# A nanobody against a PIN domain protein, mutant by mutant

The starting design is a 115-residue nanobody that sits against several strands and adjoining loops of its target, a PIN domain-containing protein from Thermoprotei. All structures and outcomes described here are computed predictions, and none has been measured in the laboratory.

Target sequence: MKKISLKIDLGKYMSVKLQLDEAKKLLEEIVKELNIKSKDINESFRILNNFDEFYSYQQKKFKDYLTPDKDVSDMIKGAVVVDNLKLLKEDKKKYVVITFDRRLKEDIIIKSLKLIGYEPVIEGS

Starting nanobody: QLQLVESGGGLVQAGGSMRLSCAASRNFRSYIVGWHRQAPGKQRELVAKIGFWDTDFADSVKGRFTISRDNTKNTVYLQMNSLKVEDTAVYYCAARRLASSKEYWGQGTQVTVSS

Here is the predicted structure of the unmutated complex.
Amino acid sequence: MKKISLKIDLGKYMSVKLQLDEAKKLLEEIVKELNIKSKDINESFRILNNFDEFYSYQQKKFKDYLTPDKDVSDMIKGAVVVDNLKLLKEDKKKYVVITFDRRLKEDIIIKSLKLIGYEPVIEGS
Amino acid sequence: QLQLVESGGGLVQAGGSMRLSCAASRNFRSYIVGWHRQAPGKQRELVAKIGFWDTDFADSVKGRFTISRDNTKNTVYLQMNSLKVEDTAVYYCAARRLASSKEYWGQGTQVTVSS
């Protein structure tokens, strides 16, 4: 089982960096664990499924990250999973940094990472 | 309150190198830290940033500037190589937390590149 860094910032946002295909698997597993549908998840898959187009946009606009659209009703009922995405290219590989909504429970993120084959190591800042 | 202090600016000949420092009053490891510059008569522009996971650069400085962070000293460095006269500007350090719109700014340091 591969170790992976799960970072938490001072605002209690957790984030993880994964290769593109593994990022999709993680989101699928979280959706399965929570048994939810939300706009931010659908928008996140749209971004990840169109990685090159969104990466070009992100770089051209010098953006810190991409924010998937959210539905107000999902925000009210606590169904938002993804706060933002950062798309990266390193050594000809595509990576995604997923920053989770601060209300998404840590144990769901940890469980889902384990289910896709990672052992998370929590790193504070 | 996060306080930022820039240092390391001055006069340098074209083709030379200079390192700027942005020291923080407290731990800012989780901050996105950007270097901005403003030349006389021009708009302020972001030239480099270092985030939680990555670094990024404006096209005008790619390959010449690098950015690094020393968390033990609460300091971010901008290494500027192959300096050109058009790099002459006041350089500002700015920081914000991930998923926050609040930015903290230093007062700036002058970089002057002579031919």

Numbering is sequential along each chain, not by an antibody scheme, and residues belong to the nanobody unless labelled as the target's. CDR2 lays F52, W53 and D54 across the strands, while K49, D56 and framework residue L46 meet the loop carrying target F62. CDR1 touches target D9, D64 and S125, and CDR3 reaches target Y13, D64, Y65 and T99.

Each mutant is made from, and compared with, the working design, meaning the best so far.

## 1. K49N

K49 in CDR2 forms a salt bridge with target D64, rests against target F62 and hydrogen-bonds to the backbone of target F62 and K63. It also lies near the like charge of target K86. K49N is predicted to be strongly deleterious, and the model cannot place the mutant reliably. Short, uncharged asparagine probably fails to hold the loop, a loss that outweighs any relief from repulsion.

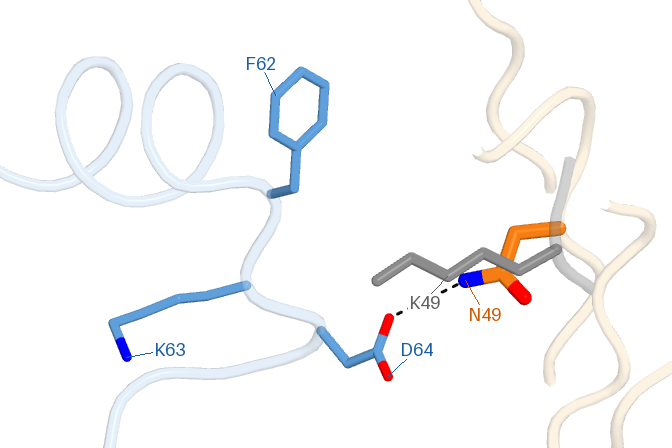
K49N is shown with target F62, K63 and D64, with the old side chain in gray, the new one in orange and target residues in blue. Throughout, dashed lines are the polar contacts of just the one model drawn; some don't hold up in repeat predictions, and the text doesn't count them.

## 2. S30K

S30 in CDR1 lies against target D9. S30K is expected to reduce affinity, and no dependable binding geometry emerges. Lysine beside aspartate might seem attractive, but the long side chain may not fit where serine does.

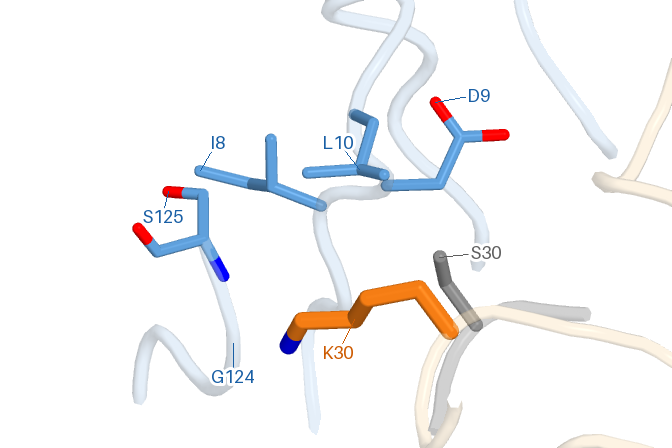
S30K is shown with target I8, D9, L10, G124 and S125.

## 3. R29L/W53Y

R29 touches target S125. W53 covers target K7, S15, V16, K17 and V97, with a hydrogen bond to that serine. By the model, R29L/W53Y is less likely to bind, and its position on the target is uncertain. The smaller ring at 53 is a plausible cause, although this pair does not separate the two mutations.

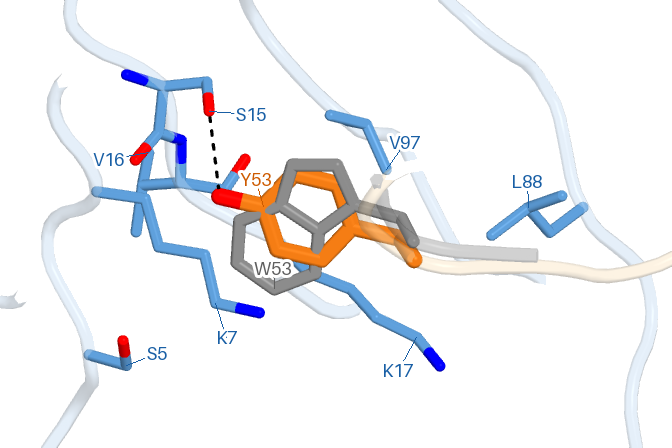
W53Y is shown with target K7, S15, V16, K17, L88 and V97.

## 4. R29S/F52W

R29S shortens the side chain beside target S125. F52W enlarges a ring that lies on target K7, I8 and D9, at a position whose backbone hydrogen-bonds to target K7. The pair is predicted to be neutral, so the starting nanobody remains the working design.

W52 keeps the old contacts and adds target S125, which S29 now only grazes, while S30 loses target D9. Gains and losses may simply cancel.

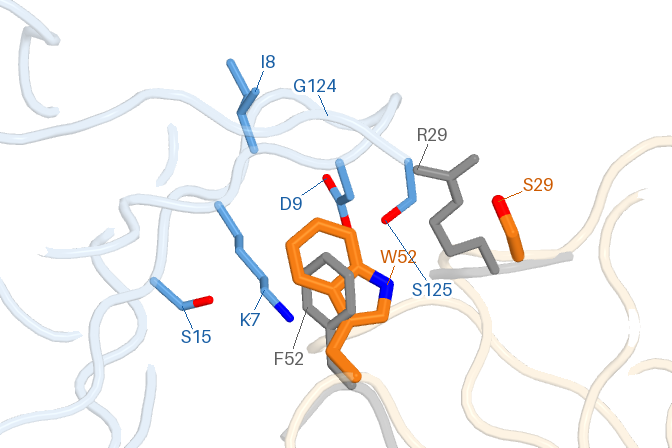
R29S and F52W are shown with target K7, I8, D9 and S125.

## 5. L98P

L98 in CDR3 nestles against target Y65 and T99. L98P is predicted to be beneficial and joins the working design.

The leucine packing gives way to a hydrogen bond between the P98 backbone and target Y65. In CDR1, R29 gains target G124 and Y31 gains target L10. Proline restricts the backbone and may hold CDR3 in a shape that seats the nanobody better.

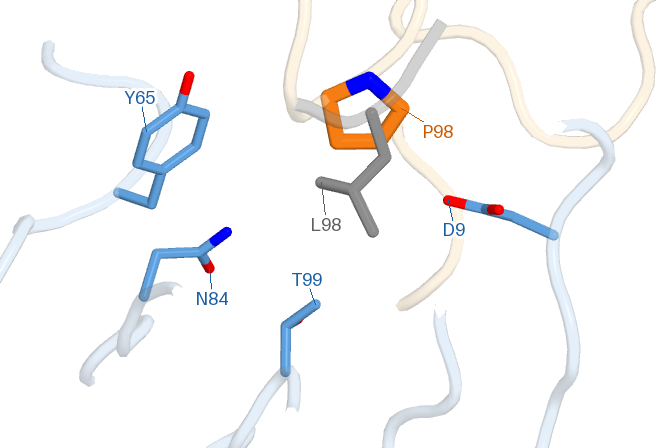
L98P is shown with target D9, Y65, N84 and T99.

## 6. W53Y

W53Y now comes alone, replacing the indole that spans target K7, S15, V16, K17 and V97. It is expected to reduce affinity greatly, and the model finds no convincing complex. Tyrosine is aromatic and can donate a hydrogen bond, but its single ring probably cannot both cover this patch and reach target S15 as tryptophan does.

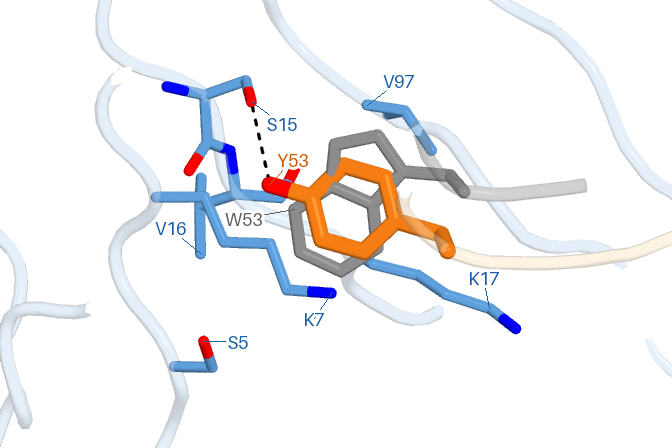
W53Y is shown with target S5, K7, S15, V16, K17 and V97.

## 7. W53Q

W53Q puts a flexible amide on the same strand surface, where tryptophan hydrogen-bonds to target S15. By the model, this mutant is far less likely to bind, and its placement is unreliable. Glutamine also offers an NH donor, which suggests that a donor is insufficient without the broad, flat ring.

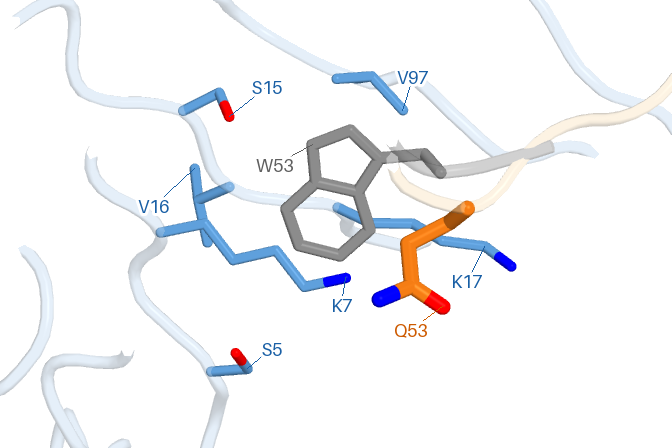
W53Q is laid onto the earlier design's pose, beside target S5, K7, S15, V16, K17 and V97.

## 8. E103L

E103 in CDR3 makes no consistent contact with the target. E103L is predicted to be deleterious. Leucine makes no steady contact either, and the only addition is S30 touching target L10, so the contacts do not explain the result.

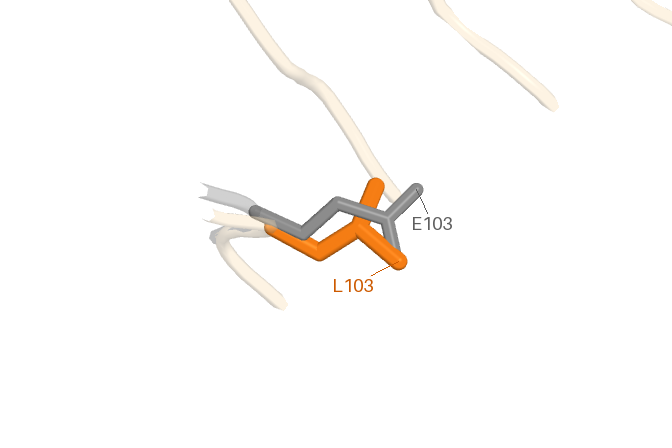
E103L is shown with the old binder laid onto the new pose and no target residue near enough to draw.

## 9. R96F

R96 in CDR3 lies against target D64 and forms a salt bridge with it. The model makes R96F less likely to bind.

The nanobody adopts a different pose, with F96 against target R46, N50 and F54. Phenylalanine cannot pair with aspartate, so the new packing probably reflects the loss of an anchor at the original site.

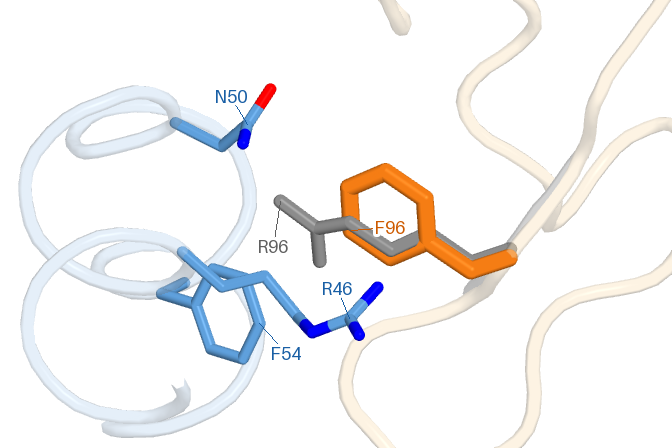
R96F is shown with target R46, N50 and F54, with the old binder laid onto the new pose.

## 10. S30G/A58G

In the working design, S30 touches target D9 and hydrogen-bonds to the backbone of target L10, while A58 in CDR2 just brushes target F62. S30G/A58G is expected to reduce affinity sharply, and no well-defined complex results. Glycine removes the serine hydroxyl and may loosen both loops, but the share due to each mutation is unknown.

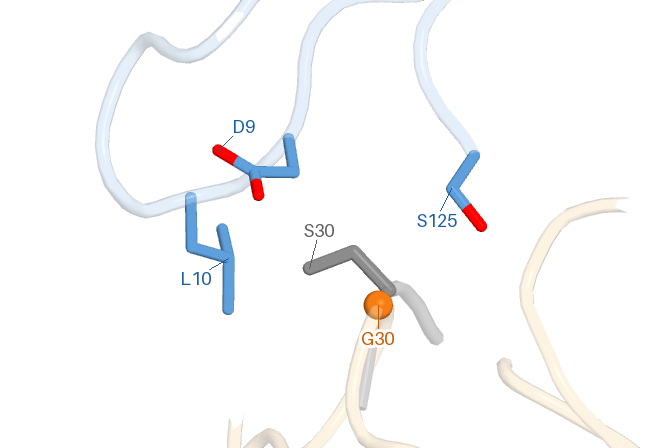
S30G is shown with target D9, L10 and S125.

## 11. D54E

D54 in CDR2 pairs with target K86 and sits against target L88, both on a strand. D54E is predicted to be deleterious, leaving the binding geometry in doubt. Since the charge is unchanged, the extra methylene probably puts the carboxylate out of position.

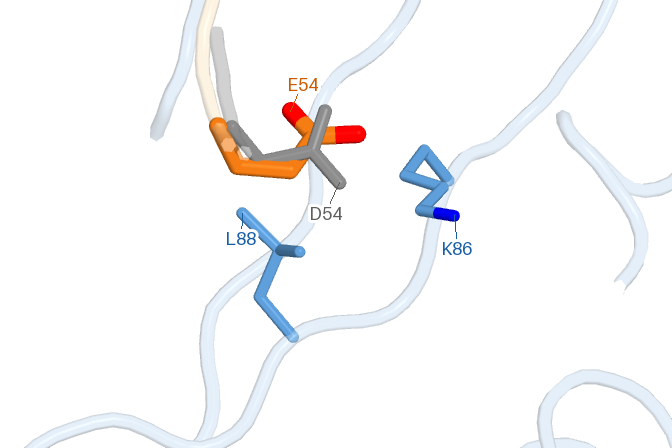
D54E is shown with target K86 and L88.

## 12. D56P/F57M

D56 in CDR2 rests on target F62, which F57 only skims. D56P/F57M is far less likely to bind, by the model, and cannot be placed with confidence. Proline may distort the backbone, or the F57 ring may support the shape of CDR2; either mutation could be responsible. The working design still carries only L98P.

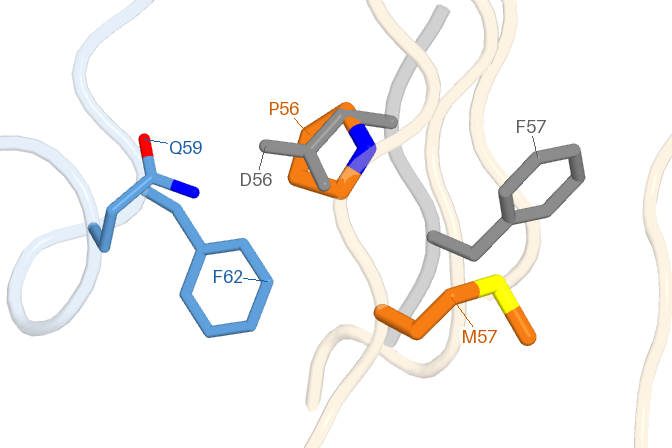
D56P and F57M are shown with target Q59 and F62.

## 13. A99K

A99 in CDR3 touches target Y13. A99K is expected to enhance affinity and is carried forward with L98P.

K99 keeps that contact and extends to a salt bridge with target D83, while D56 gains a hydrogen bond to target Q59. Lysine seems to suit the site because its hydrocarbon stem can lie along the ring while its charged tip reaches the acid.

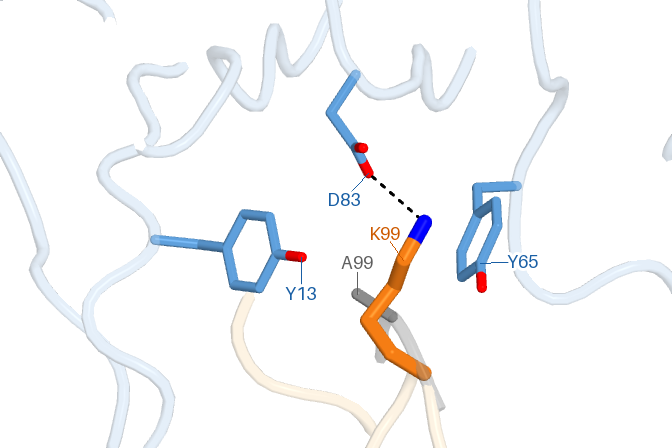
A99K is shown with target Y13, Y65 and D83.

## 14. K99E

K99E reverses the charge of the residue that contacts target Y13 and D83. It is predicted to be strongly deleterious, with no trustworthy bound arrangement. Attraction to target D83 presumably becomes repulsion, so a long side chain is not enough here.

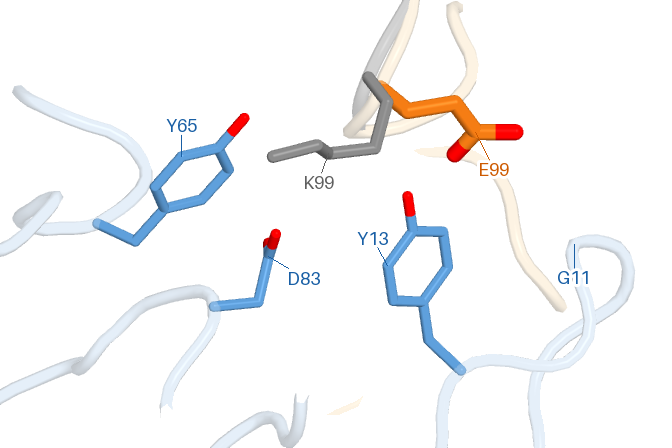
K99E is laid onto the earlier design's pose, beside target G11, Y13, Y65 and D83.

## 15. W53E

The patch under W53 includes two lysines, target K7 and K17, and W53E places an acid beside them. A large reduction in affinity is expected, and the model settles on no clear pose. Possible charge pairing apparently cannot replace the indole's packing, in keeping with the tyrosine and glutamine mutants.

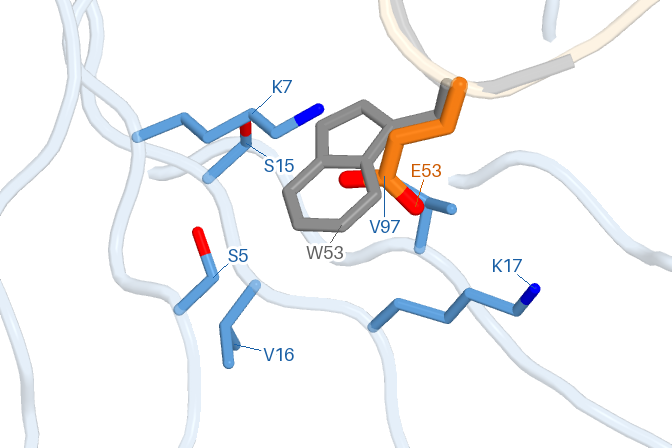
W53E is laid onto the earlier design's pose, beside target S5, K7, S15, V16, K17 and V97.

## 16. A58K/P98Y

A58 scarcely reaches target F62, and P98 hydrogen-bonds through its backbone to target Y65. A58K/P98Y is predicted to be beneficial. Both mutations enter the working design alongside A99K.

Y98 fits against target Y13, Y65, D83, N84 and T99 and hydrogen-bonds to target D83 and N84, while K58 leans on target F62. W53 adds target S5 and R97 adds target L10, although CDR1 gives up its contacts with target L10 and G124. Tyrosine's combination of packing and polar bonds is a likely contributor, but its effect is not separated from that of K58.

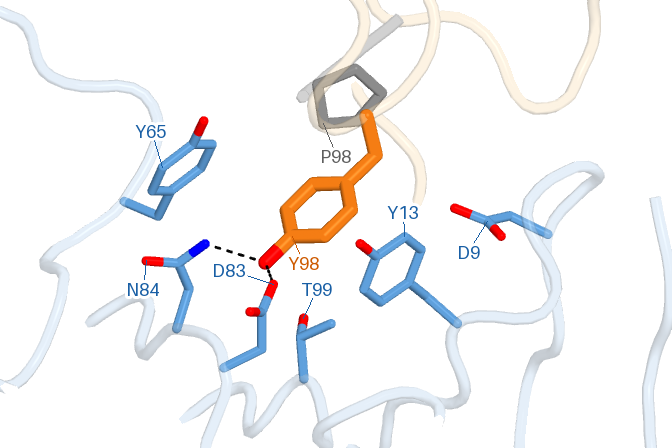
P98Y is shown with target D9, Y13, Y65, D83, N84 and T99.

## 17. F57K

F57 has only a glancing contact with target F62. By the model, F57K is much less likely to bind.

K57 has no stable partner on the target. R29 loses target S125, K49 no longer packs against target F62, and the F52 backbone loses its hydrogen bond to target K7, while the S30 backbone gains one. Such scattered changes suggest that phenylalanine supports the shape of the binding surface.

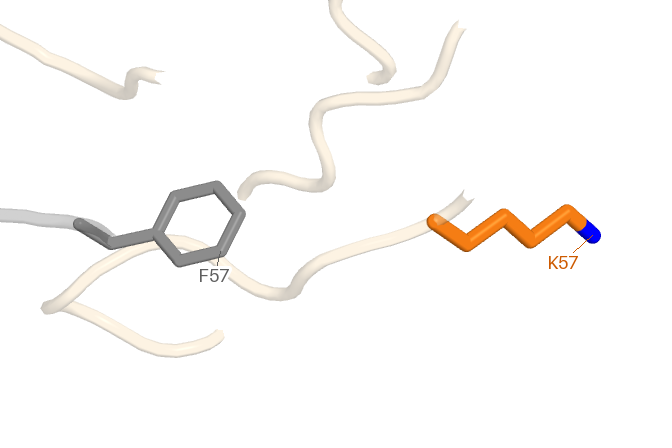
F57K is shown with the old binder laid onto the new pose and no target residue near enough to draw.

## 18. Y98R

Y98 lies among target Y13, Y65, D83, N84 and T99. Y98R is expected to reduce affinity.

R98 forms salt bridges with target D9 and D83 and keeps target Y13 and T99, but loses target Y65 and N84. Elsewhere, K58 leaves target F62, while I32 gains target D64 and F52 gains target S125. The new charge pairs apparently do not repay the loss of tyrosine's fit and hydrogen bonds.

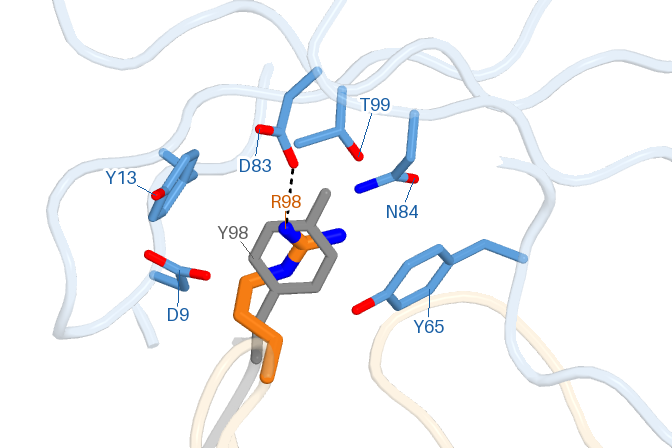
Y98R is shown with target D9, Y13, Y65, D83, N84 and T99.

## 19. R29V/K99I

R29 touches target S125, and K99 lies on target Y13 while pairing with target D83. R29V/K99I is predicted to be strongly deleterious.

V29 makes no lasting contact, and I99 keeps only target Y13. F52 loses target I8 and its hydrogen bond to target K7, and W53 loses target S5. In exchange, I32 meets target D64 and R97 pairs with target D9. The missing salt bridge at 99 is a likely cause, though R29V may contribute.

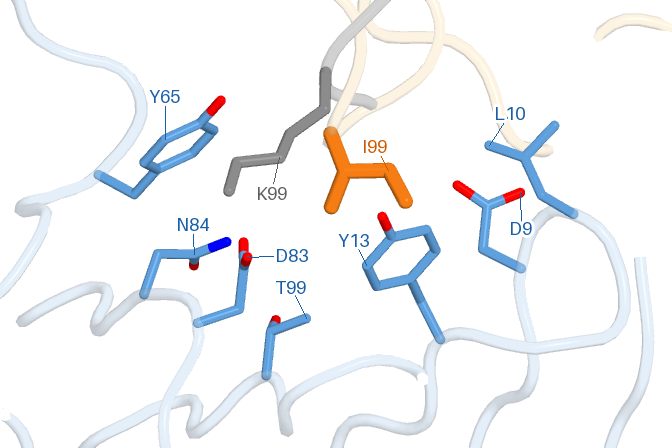
K99I is shown with target D9, L10, Y13, Y65, D83, N84 and T99.

## The final design

The best design is mutant 16, which differs from the start by A58K/L98Y/A99K. By the model, it is far more likely to bind than the starting nanobody, and its interface is predicted with confidence.

Final nanobody: QLQLVESGGGLVQAGGSMRLSCAASRNFRSYIVGWHRQAPGKQRELVAKIGFWDTDFKDSVKGRFTISRDNTKNTVYLQMNSLKVEDTAVYYCAARRYKSSKEYWGQGTQVTVSS

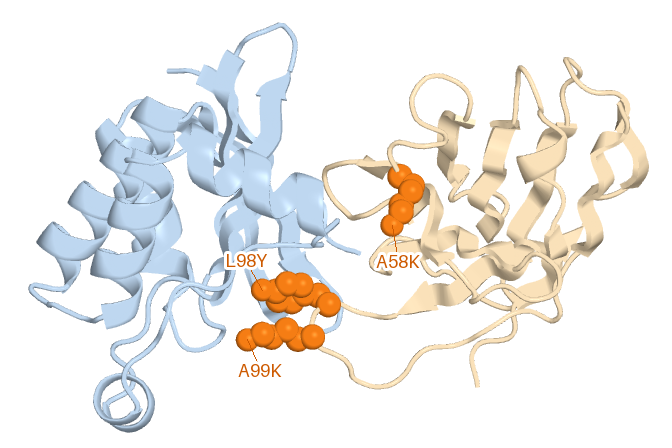
The final complex is shown with the target in pale blue, the binder in pale orange and side chains that differ from the start as orange spheres.

## What this target wants from a binder

On the strands, the predictions favor tryptophan at 53, an aromatic ring at 52 and a short acid at 54 facing target K86. At the neighboring loop, they favor the positive charges of K49 and R96 beside target D64, with L46, K49, D56 and K58 gathered around target F62. In CDR3, they favor tyrosine at 98, which both packs and hydrogen-bonds, and lysine at 99 to pair with target D83.

The predictions argue against shrinking W53, lengthening D54, putting lysine at 30, or giving up the positive charge at 49, 96 or 99. The paired glycines at 30 and 58 and the D56P/F57M combination also fare poorly. Added salt bridges need not compensate for lost packing, and little contact does not make a position free to change: F57 and E103 hardly meet the target, yet the predictions favor keeping both.